# Nanobody design against a Bacillaceae group-specific protein

The target is a group-specific protein from Bacillaceae: MKPQTKERAEIIYSMLGQIIQKESASENELNRLTEICQLLKEDVEVGEKTSGVLDDLCEFGEKALQLNSDKQREEFIQQENRKLEEYYEHFKILLEGK

The starting nanobody, numbered sequentially along its chain, is: QVQLQESGGGLVQAGGSLRLSCAASGRIFGILDFGWFRQAPGKEREFVATVRWFGGDPVYADFVKGRFTLSRDNAKNMVYLQMNSLKPEDTAVYYCGANDGVTSYLGLEQVRYWGQGTQVTVSS

Folding the sequences together gives this model.
Amino acid sequence: MKPQTKERAEIIYSMLGQIIQKESASENELNRLTEICQLLKEDVEVGEKTSGVLDDLCEFGEKALQLNSDKQREEFIQQENRKLEEYYEHFKILLEGK
Amino acid sequence: QVQLQESGGGLVQAGGSLRLSCAASGRIFGILDFGWFRQAPGKEREFVATVRWFGGDPVYADFVKGRFTLSRDNAKNMVYLQMNSLKPEDTAVYYCGANDGVTSYLGLEQVRYWGQGTQVTVSS
């Protein structure tokens, strides 16, 4: 895995962990997550399975950012927590190289 | 919430060896860097060694000079510090530190999570 690709995957892994633990995210955190997600989606090194996870993760971020209040975003994140854990585990495994 | 617990400290003669362990608890914690730090009585806490959680070689403070080896076991969420050729000046409380940032190595100011510390005492 190229250094830039690995760095972006590490950012996603770390941010997902924090969001899952807090069951919340600020607009700034969601903007950053979505930006890195889009950059990694365009990376030719990511495989089909990772590309699918990134599609779902980018959609999550975009939907969260479209909500009108912090409370609505928090509720949405709590609803999506199981999916976020699945994304988190995917990136953990990807980074472990297995 | 990430919790770190050090173990393996104790009293040892100069020239001896100790192996420190740091256990990280929590299934989802997003840690990217682990490190060891130490604090002698009356001194500021100082960097000893750090490693990227997902690959890369450890980075050591200059005073280590090949005497200490940092290793990790990602499956067990464990980080180790093998300390050989110990000197009385290595006497300190040793702390495990971690962060969830993307820095190239873990410095004091980047540490987000600290352990309780384990005492290492090296007698002459």

Nothing here is measured in the laboratory: all structures and effects on binding are computed predictions.

1. The first variant carries G30→W/L32→Y/R52→T/V102→Y, and its predicted binding is weaker than that of the starting design. These mutations put aromatic rings into CDR1 and CDR3 and take a positive charge out of CDR2. Neither sequence docks in a reliable orientation, so there are no contacts to explain the difference. The starting design remains the incumbent.

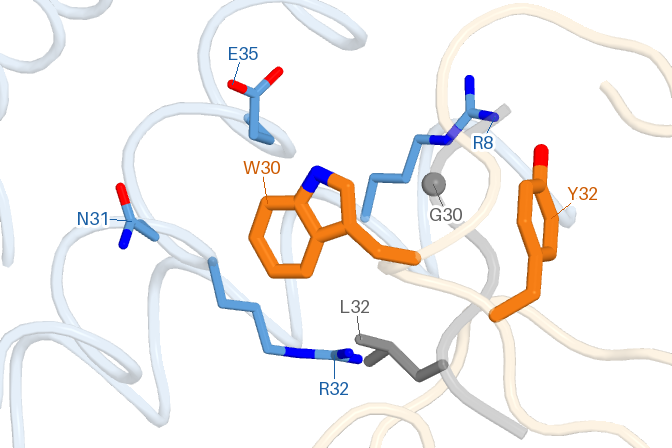
G30→W and L32→Y near target R8, N31, R32 and E35, with the old binder laid onto the new pose; old side chains are gray, new ones orange and target residues blue. Here and below, any dashes link polar atoms that lie close in one sampled model; the description keeps to bonds found in a majority of the models.

2. With G30→K alone, predicted affinity falls. Lysine brings a long, charged side chain to a CDR1 position that had none, and it narrows the conformations open to the backbone. Either could matter, but the binder's placement is still too uncertain to tell.

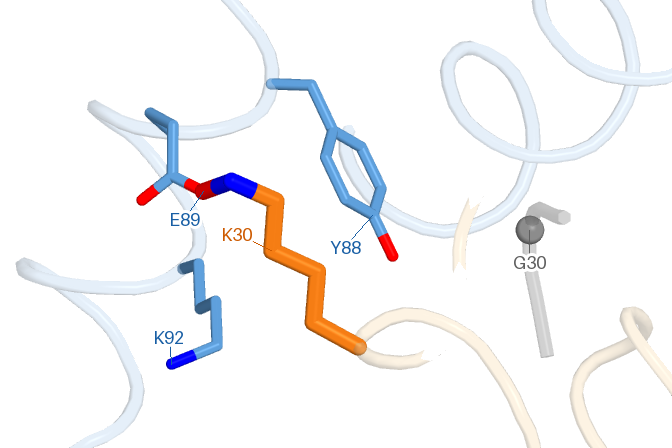
G30→K near target Y88, E89 and K92, with the old binder laid onto the new pose.

3. R27→K/I28→T/G55→P/D100→Y is predicted to bind worse than the incumbent. It alters all three loops, including a proline that should stiffen CDR2 and an aromatic ring in place of an acid in CDR3. No dependable binding mode emerges, and the loss cannot be assigned to any one mutation.

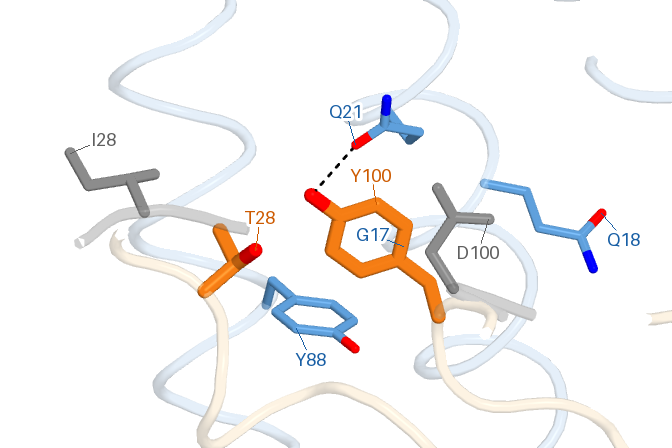
D100→Y and I28→T near target G17, Q18, Q21 and Y88, with the old binder laid onto the new pose.

4. For D100→K/V102→F, predicted binding is weaker. This CDR3 pair reverses a charge and enlarges a hydrophobic side chain, but the complex remains poorly defined and offers no structural explanation.

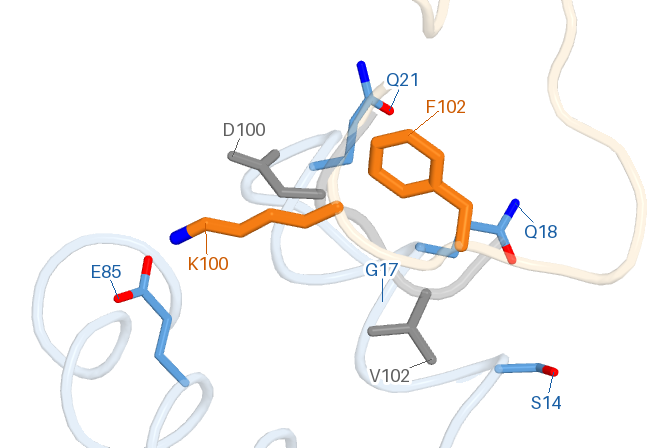
D100→K and V102→F near target S14, G17, Q18, Q21 and E85, with the old binder laid onto the new pose.

5. I31→L lowers predicted affinity. The mutation only moves a branch point within a CDR1 side chain, and without a trustworthy pose the reason for its cost is unclear. The starting design stays in place.

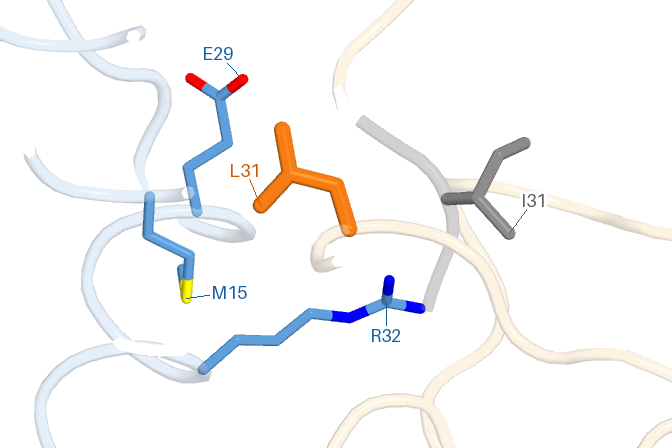
I31→L near target M15, E29 and R32, with the old binder laid onto the new pose.

6. With F29→M/T103→V, predicted affinity rises, and this variant becomes the incumbent. The nanobody now settles into a defined position on the target's helices. M29 in CDR1 lies against target G17, I20 and Y88, while V103 in CDR3 makes no lasting contact. Glycine leaves room on a helix surface, and a flexible methionine may fill that space more easily than a rigid phenyl ring. Still, the mutations arrive together, and V103 could be helping through the shape of its loop.

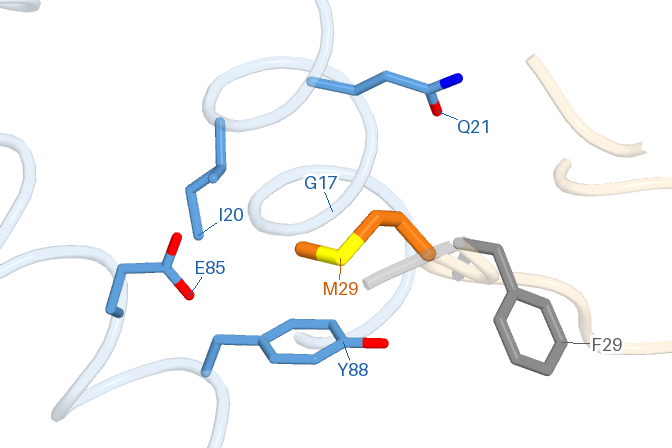
F29→M with target G17, I20, Q21, E85 and Y88.

7. R27→L/M29→H/I31→M/F54→Y is predicted to bind much worse, and the defined pose is lost. In the incumbent, R27 forms a salt bridge with target E85, M29 covers the patch around G17, and I31 just grazes Y13. F54 in CDR2 rests on target Y13, L95 and E96 and has a backbone hydrogen bond to K6. The variant removes the salt bridge's positive partner and makes both packing residues more polar, so there are several plausible causes.

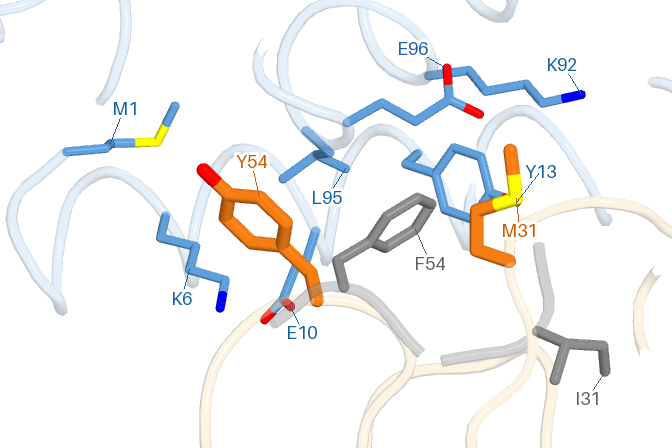
F54→Y and I31→M near target K6, E10, Y13, K92, L95 and E96, with the variant laid onto the earlier pose.

8. Predicted affinity falls sharply with G30→M. The incumbent's G30 makes a backbone hydrogen bond to target Y88, whereas the variant has no reliable placement. Since this mutation stands alone, it points to a need for glycine here. The loop probably runs too close to the target to admit a side chain, or adopts a bend that other residues resist.

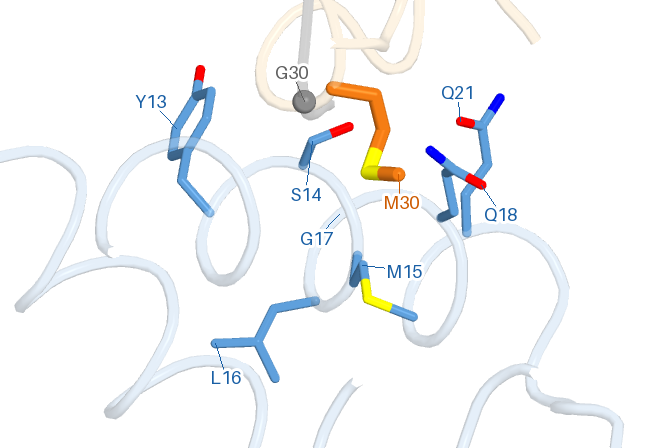
G30→M near target Y13, S14, G17 and Q18, with the variant laid onto the earlier pose.

9. The variant G30→R/I31→W/L32→K/V102→W has far weaker predicted binding and no longer docks consistently. Besides giving up the glycine, it puts a charge at L32, which had been packed against target E10, Y13 and S14. Tryptophans replace I31 and V102, which only brush the target, the latter at E7 and I11. Crowding is a reasonable guess, although losing G30 might be enough on its own.

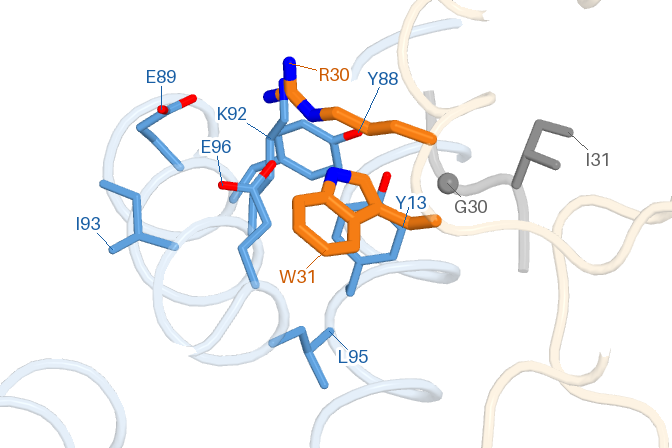
I31→W and G30→R near target Y13, Y88, K92, L95 and E96, with the variant laid onto the earlier pose.

10. L32→M/F54→V brings a large drop in predicted affinity, leaving the binder's position uncertain. Both positions stay hydrophobic, but their shapes change. Valine is probably too short to cover target Y13 and L95 as F54 does, and methionine may fit less snugly than leucine beside Y13 and S14. Their separate costs are unknown.

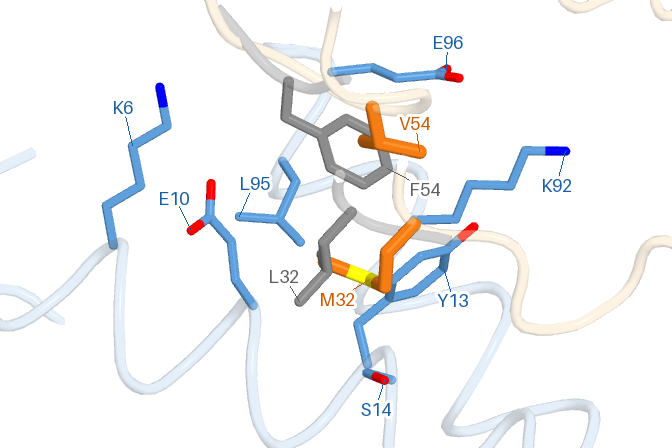
F54→V and L32→M with target K6, E10, Y13, S14, L95 and E96.

11. On its own, F54→Y is predicted to bind much worse. A single added hydroxyl is enough to unsettle the modelled complex. The phenylalanine ring fits against target Y13, L95 and E96, and extending its tip may cause a clash or bury a polar group without a partner. This mutation could also account for much of the loss in variant 7.

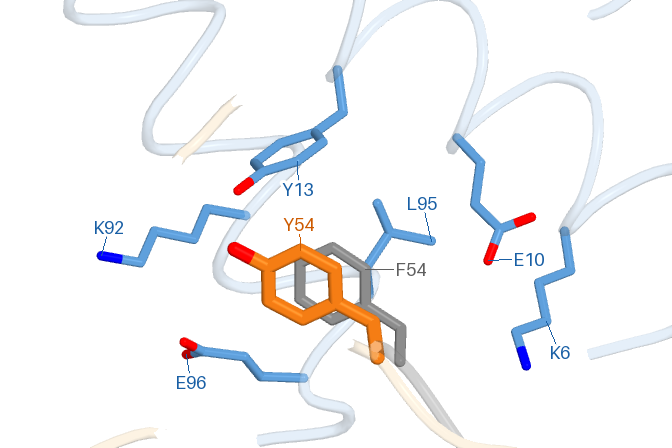
F54→Y near target K6, Y13, K92, L95 and E96, with the variant laid onto the earlier pose.

12. Predicted binding is far weaker for G30→D/F54→Y/D100→S/V102→I, which also lacks a well-defined pose. In the incumbent, D100 leans on target Q18 and has a backbone hydrogen bond to S14. Because the variant replaces G30 and repeats the costly tyrosine at 54, it says little about the two CDR3 mutations. Variant 6 remains the incumbent.

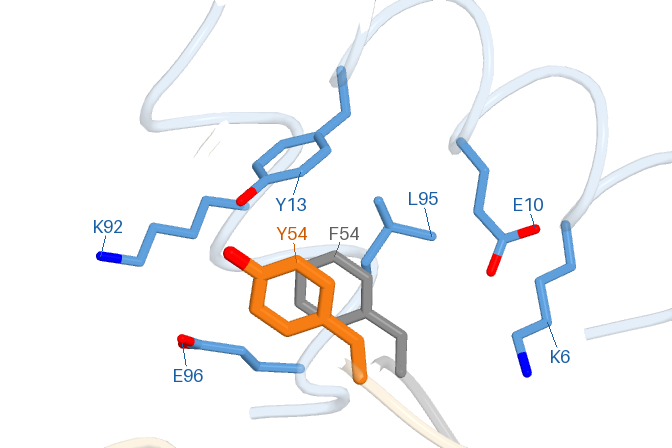
F54→Y near target K6, E10, Y13, L95 and E96, with the variant laid onto the earlier pose.

13. D100→N raises predicted affinity and is carried forward. N100 keeps the aspartate's packing on target Q18 and its backbone hydrogen bond to S14, and adds a backbone hydrogen bond to Q18. Asparagine is nearly the same size but uncharged. It likely costs less to shield from water against these neutral polar residues, which may let CDR3 sit more comfortably.

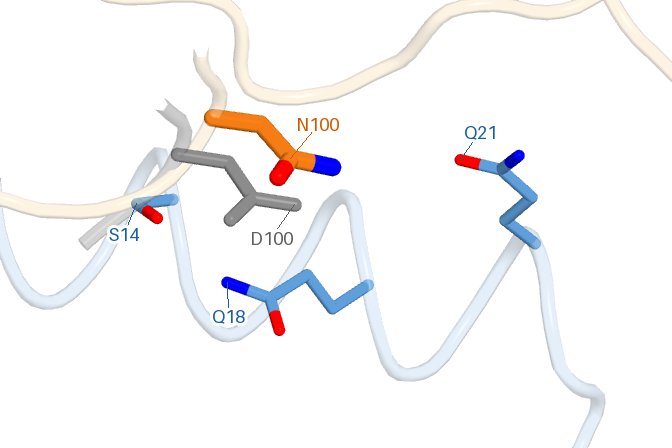
D100→N with target S14, Q18 and Q21.

14. With N99→G, predicted binding is stronger, giving a new incumbent. Neither residue at this CDR3 position holds a contact with the target, but the surroundings shift. Binder G30 gains a backbone hydrogen bond to target S14, and N100 trades its backbone bonds to S14 and Q18 for a side-chain bond to S14. V102 loses touch with target I11. The benefit appears to be indirect, perhaps because glycine gives the loops room to reseat around S14.

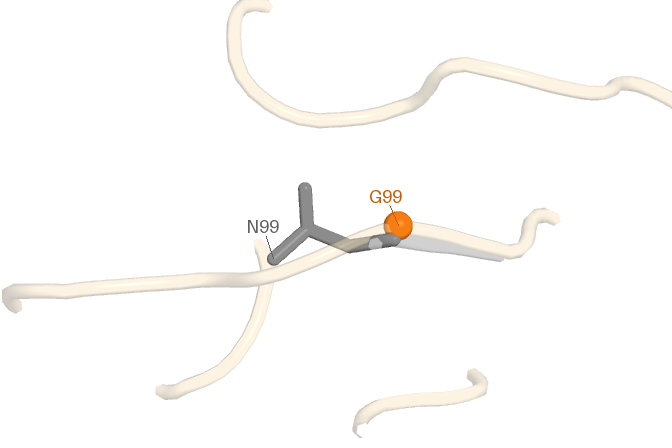
N99→G, with no target residue close enough to be drawn.

15. Predicted affinity falls steeply with R52→S. The arginine in CDR2 forms a salt bridge with target E10, while the short, neutral serine makes no persistent contact. With nothing else mutated, this is good evidence that the interface depends on a positive side chain long enough to reach E10.

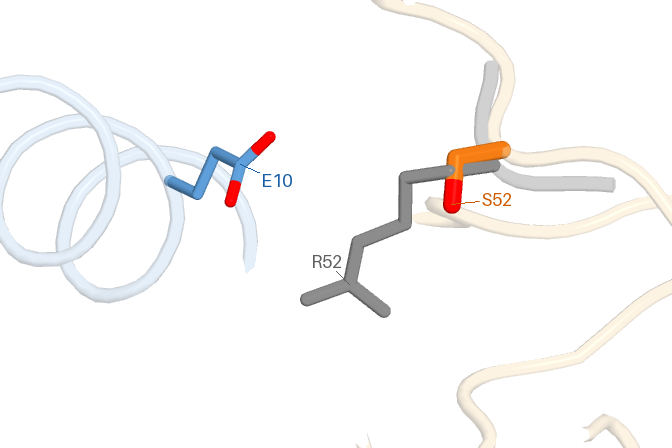
R52→S with target E10.

16. M29→F/G55→S is predicted to bind far worse, and the docking becomes unreliable. Phenylalanine returns to the position where methionine packs on target G17, I20 and Y88, and serine replaces a CDR2 glycine in glancing contact with K6. The result fits a preference for methionine at 29 but does not establish it, since losing G55 could distort the turn that presents F54.

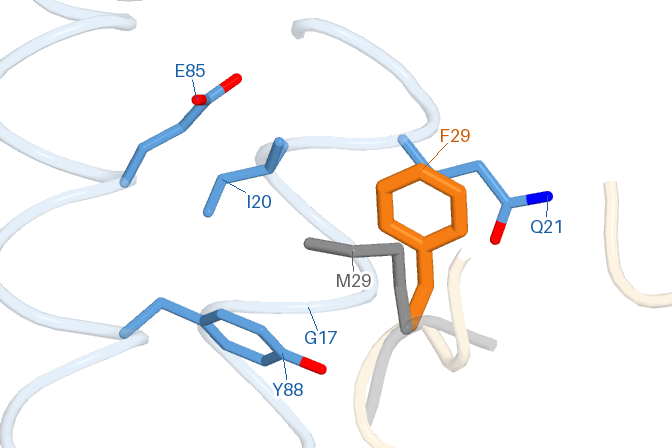
M29→F with target G17, I20, Q21, E85 and Y88.

17. For G30→V/R112→S, predicted binding is much weaker, again without a settled pose. The incumbent's G30 now has backbone hydrogen bonds to both target S14 and Y88, and a branched valine would be hard to fit there. R112 in CDR3 only skims target Q18. The glycine is the likelier source of the loss, given variant 8, though R112→S is not tested separately.

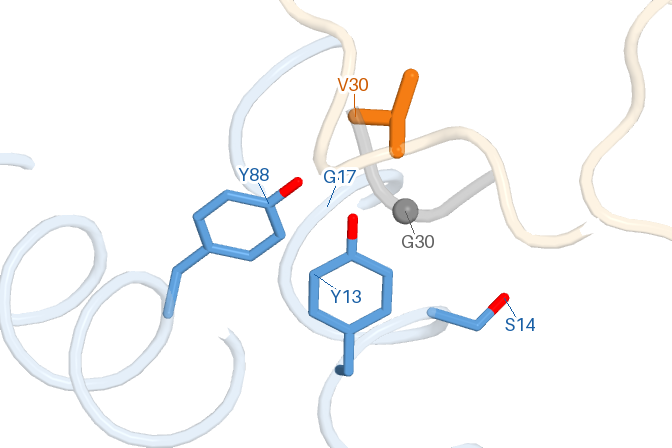
G30→V near target Y13, S14, G17 and Y88, with the variant laid onto the earlier pose.

18. With D33→L/P58→T/Q110→N/Y113→F, predicted affinity rises, and the variant takes over as incumbent. Positions 33 in CDR1, 58 in CDR2 and 110 in CDR3 have no stable target contact before or after. Y113→F, also in CDR3, actually gives up a hydrogen bond to target Q21. Meanwhile binder R52 comes to pack against target K6, at the price of bringing like charges together. These contacts do not readily explain the gain, which may come from how the loops are supported, and no single mutation can be credited.

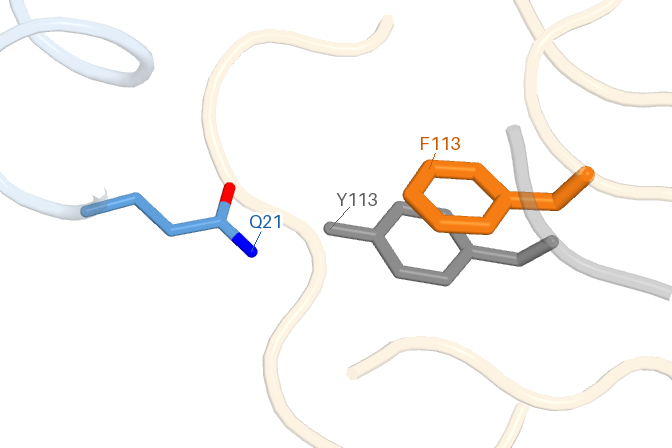
Y113→F with target Q21.

Variant 18 is the best design of the run, carrying F29→M/D33→L/P58→T/N99→G/D100→N/T103→V/Q110→N/Y113→F. It is predicted to bind far better than the starting nanobody, although its modelled interface is only moderately certain.

The final sequence is: QVQLQESGGGLVQAGGSLRLSCAASGRIMGILLFGWFRQAPGKEREFVATVRWFGGDTVYADFVKGRFTLSRDNAKNMVYLQMNSLKPEDTAVYYCGAGNGVVSYLGLENVRFWGQGTQVTVSS

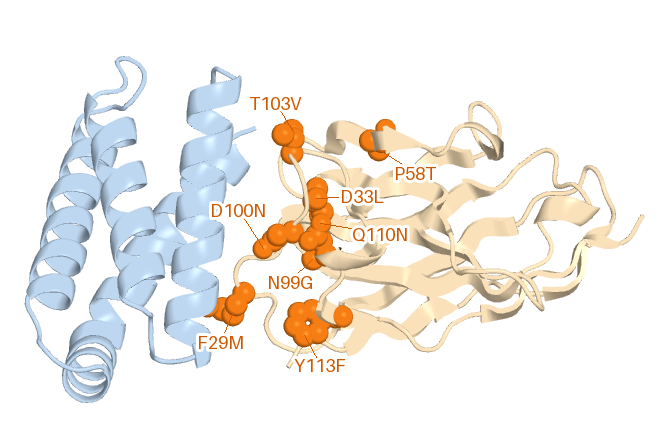
The whole final complex, with the target in pale blue, the binder in pale orange and side chains that differ from the start as orange spheres.

For this target, the predictions favor a binder that lays CDR1 closely along the helices. A flexible hydrophobic methionine at 29 covers target G17, I20, Q21 and Y88, and leucine at 32 packs on E10, Y13 and S14. Between them, position 30 should stay glycine, with backbone hydrogen bonds to S14 and Y88. Binder I28 adds a backbone bond to Y88, and R27 pairs with target E85. The support for G30 is direct, whereas positions 27, 28, 29 and 32 are only ever mutated alongside others.

In CDR2, the predictions favor arginine at 52 to pair with target E10, and phenylalanine at 54 against Y13, L95 and E96. In CDR3, they favor a neutral asparagine at 100 to hydrogen-bond with target S14, preceded by glycine at 99. The changes to avoid are a side chain at 30, loss of the arginine at 52, and replacement of F54, even by tyrosine. Once those anchors are in place, residues with no direct target contact are worth exploring, since mutations there can also improve predicted binding.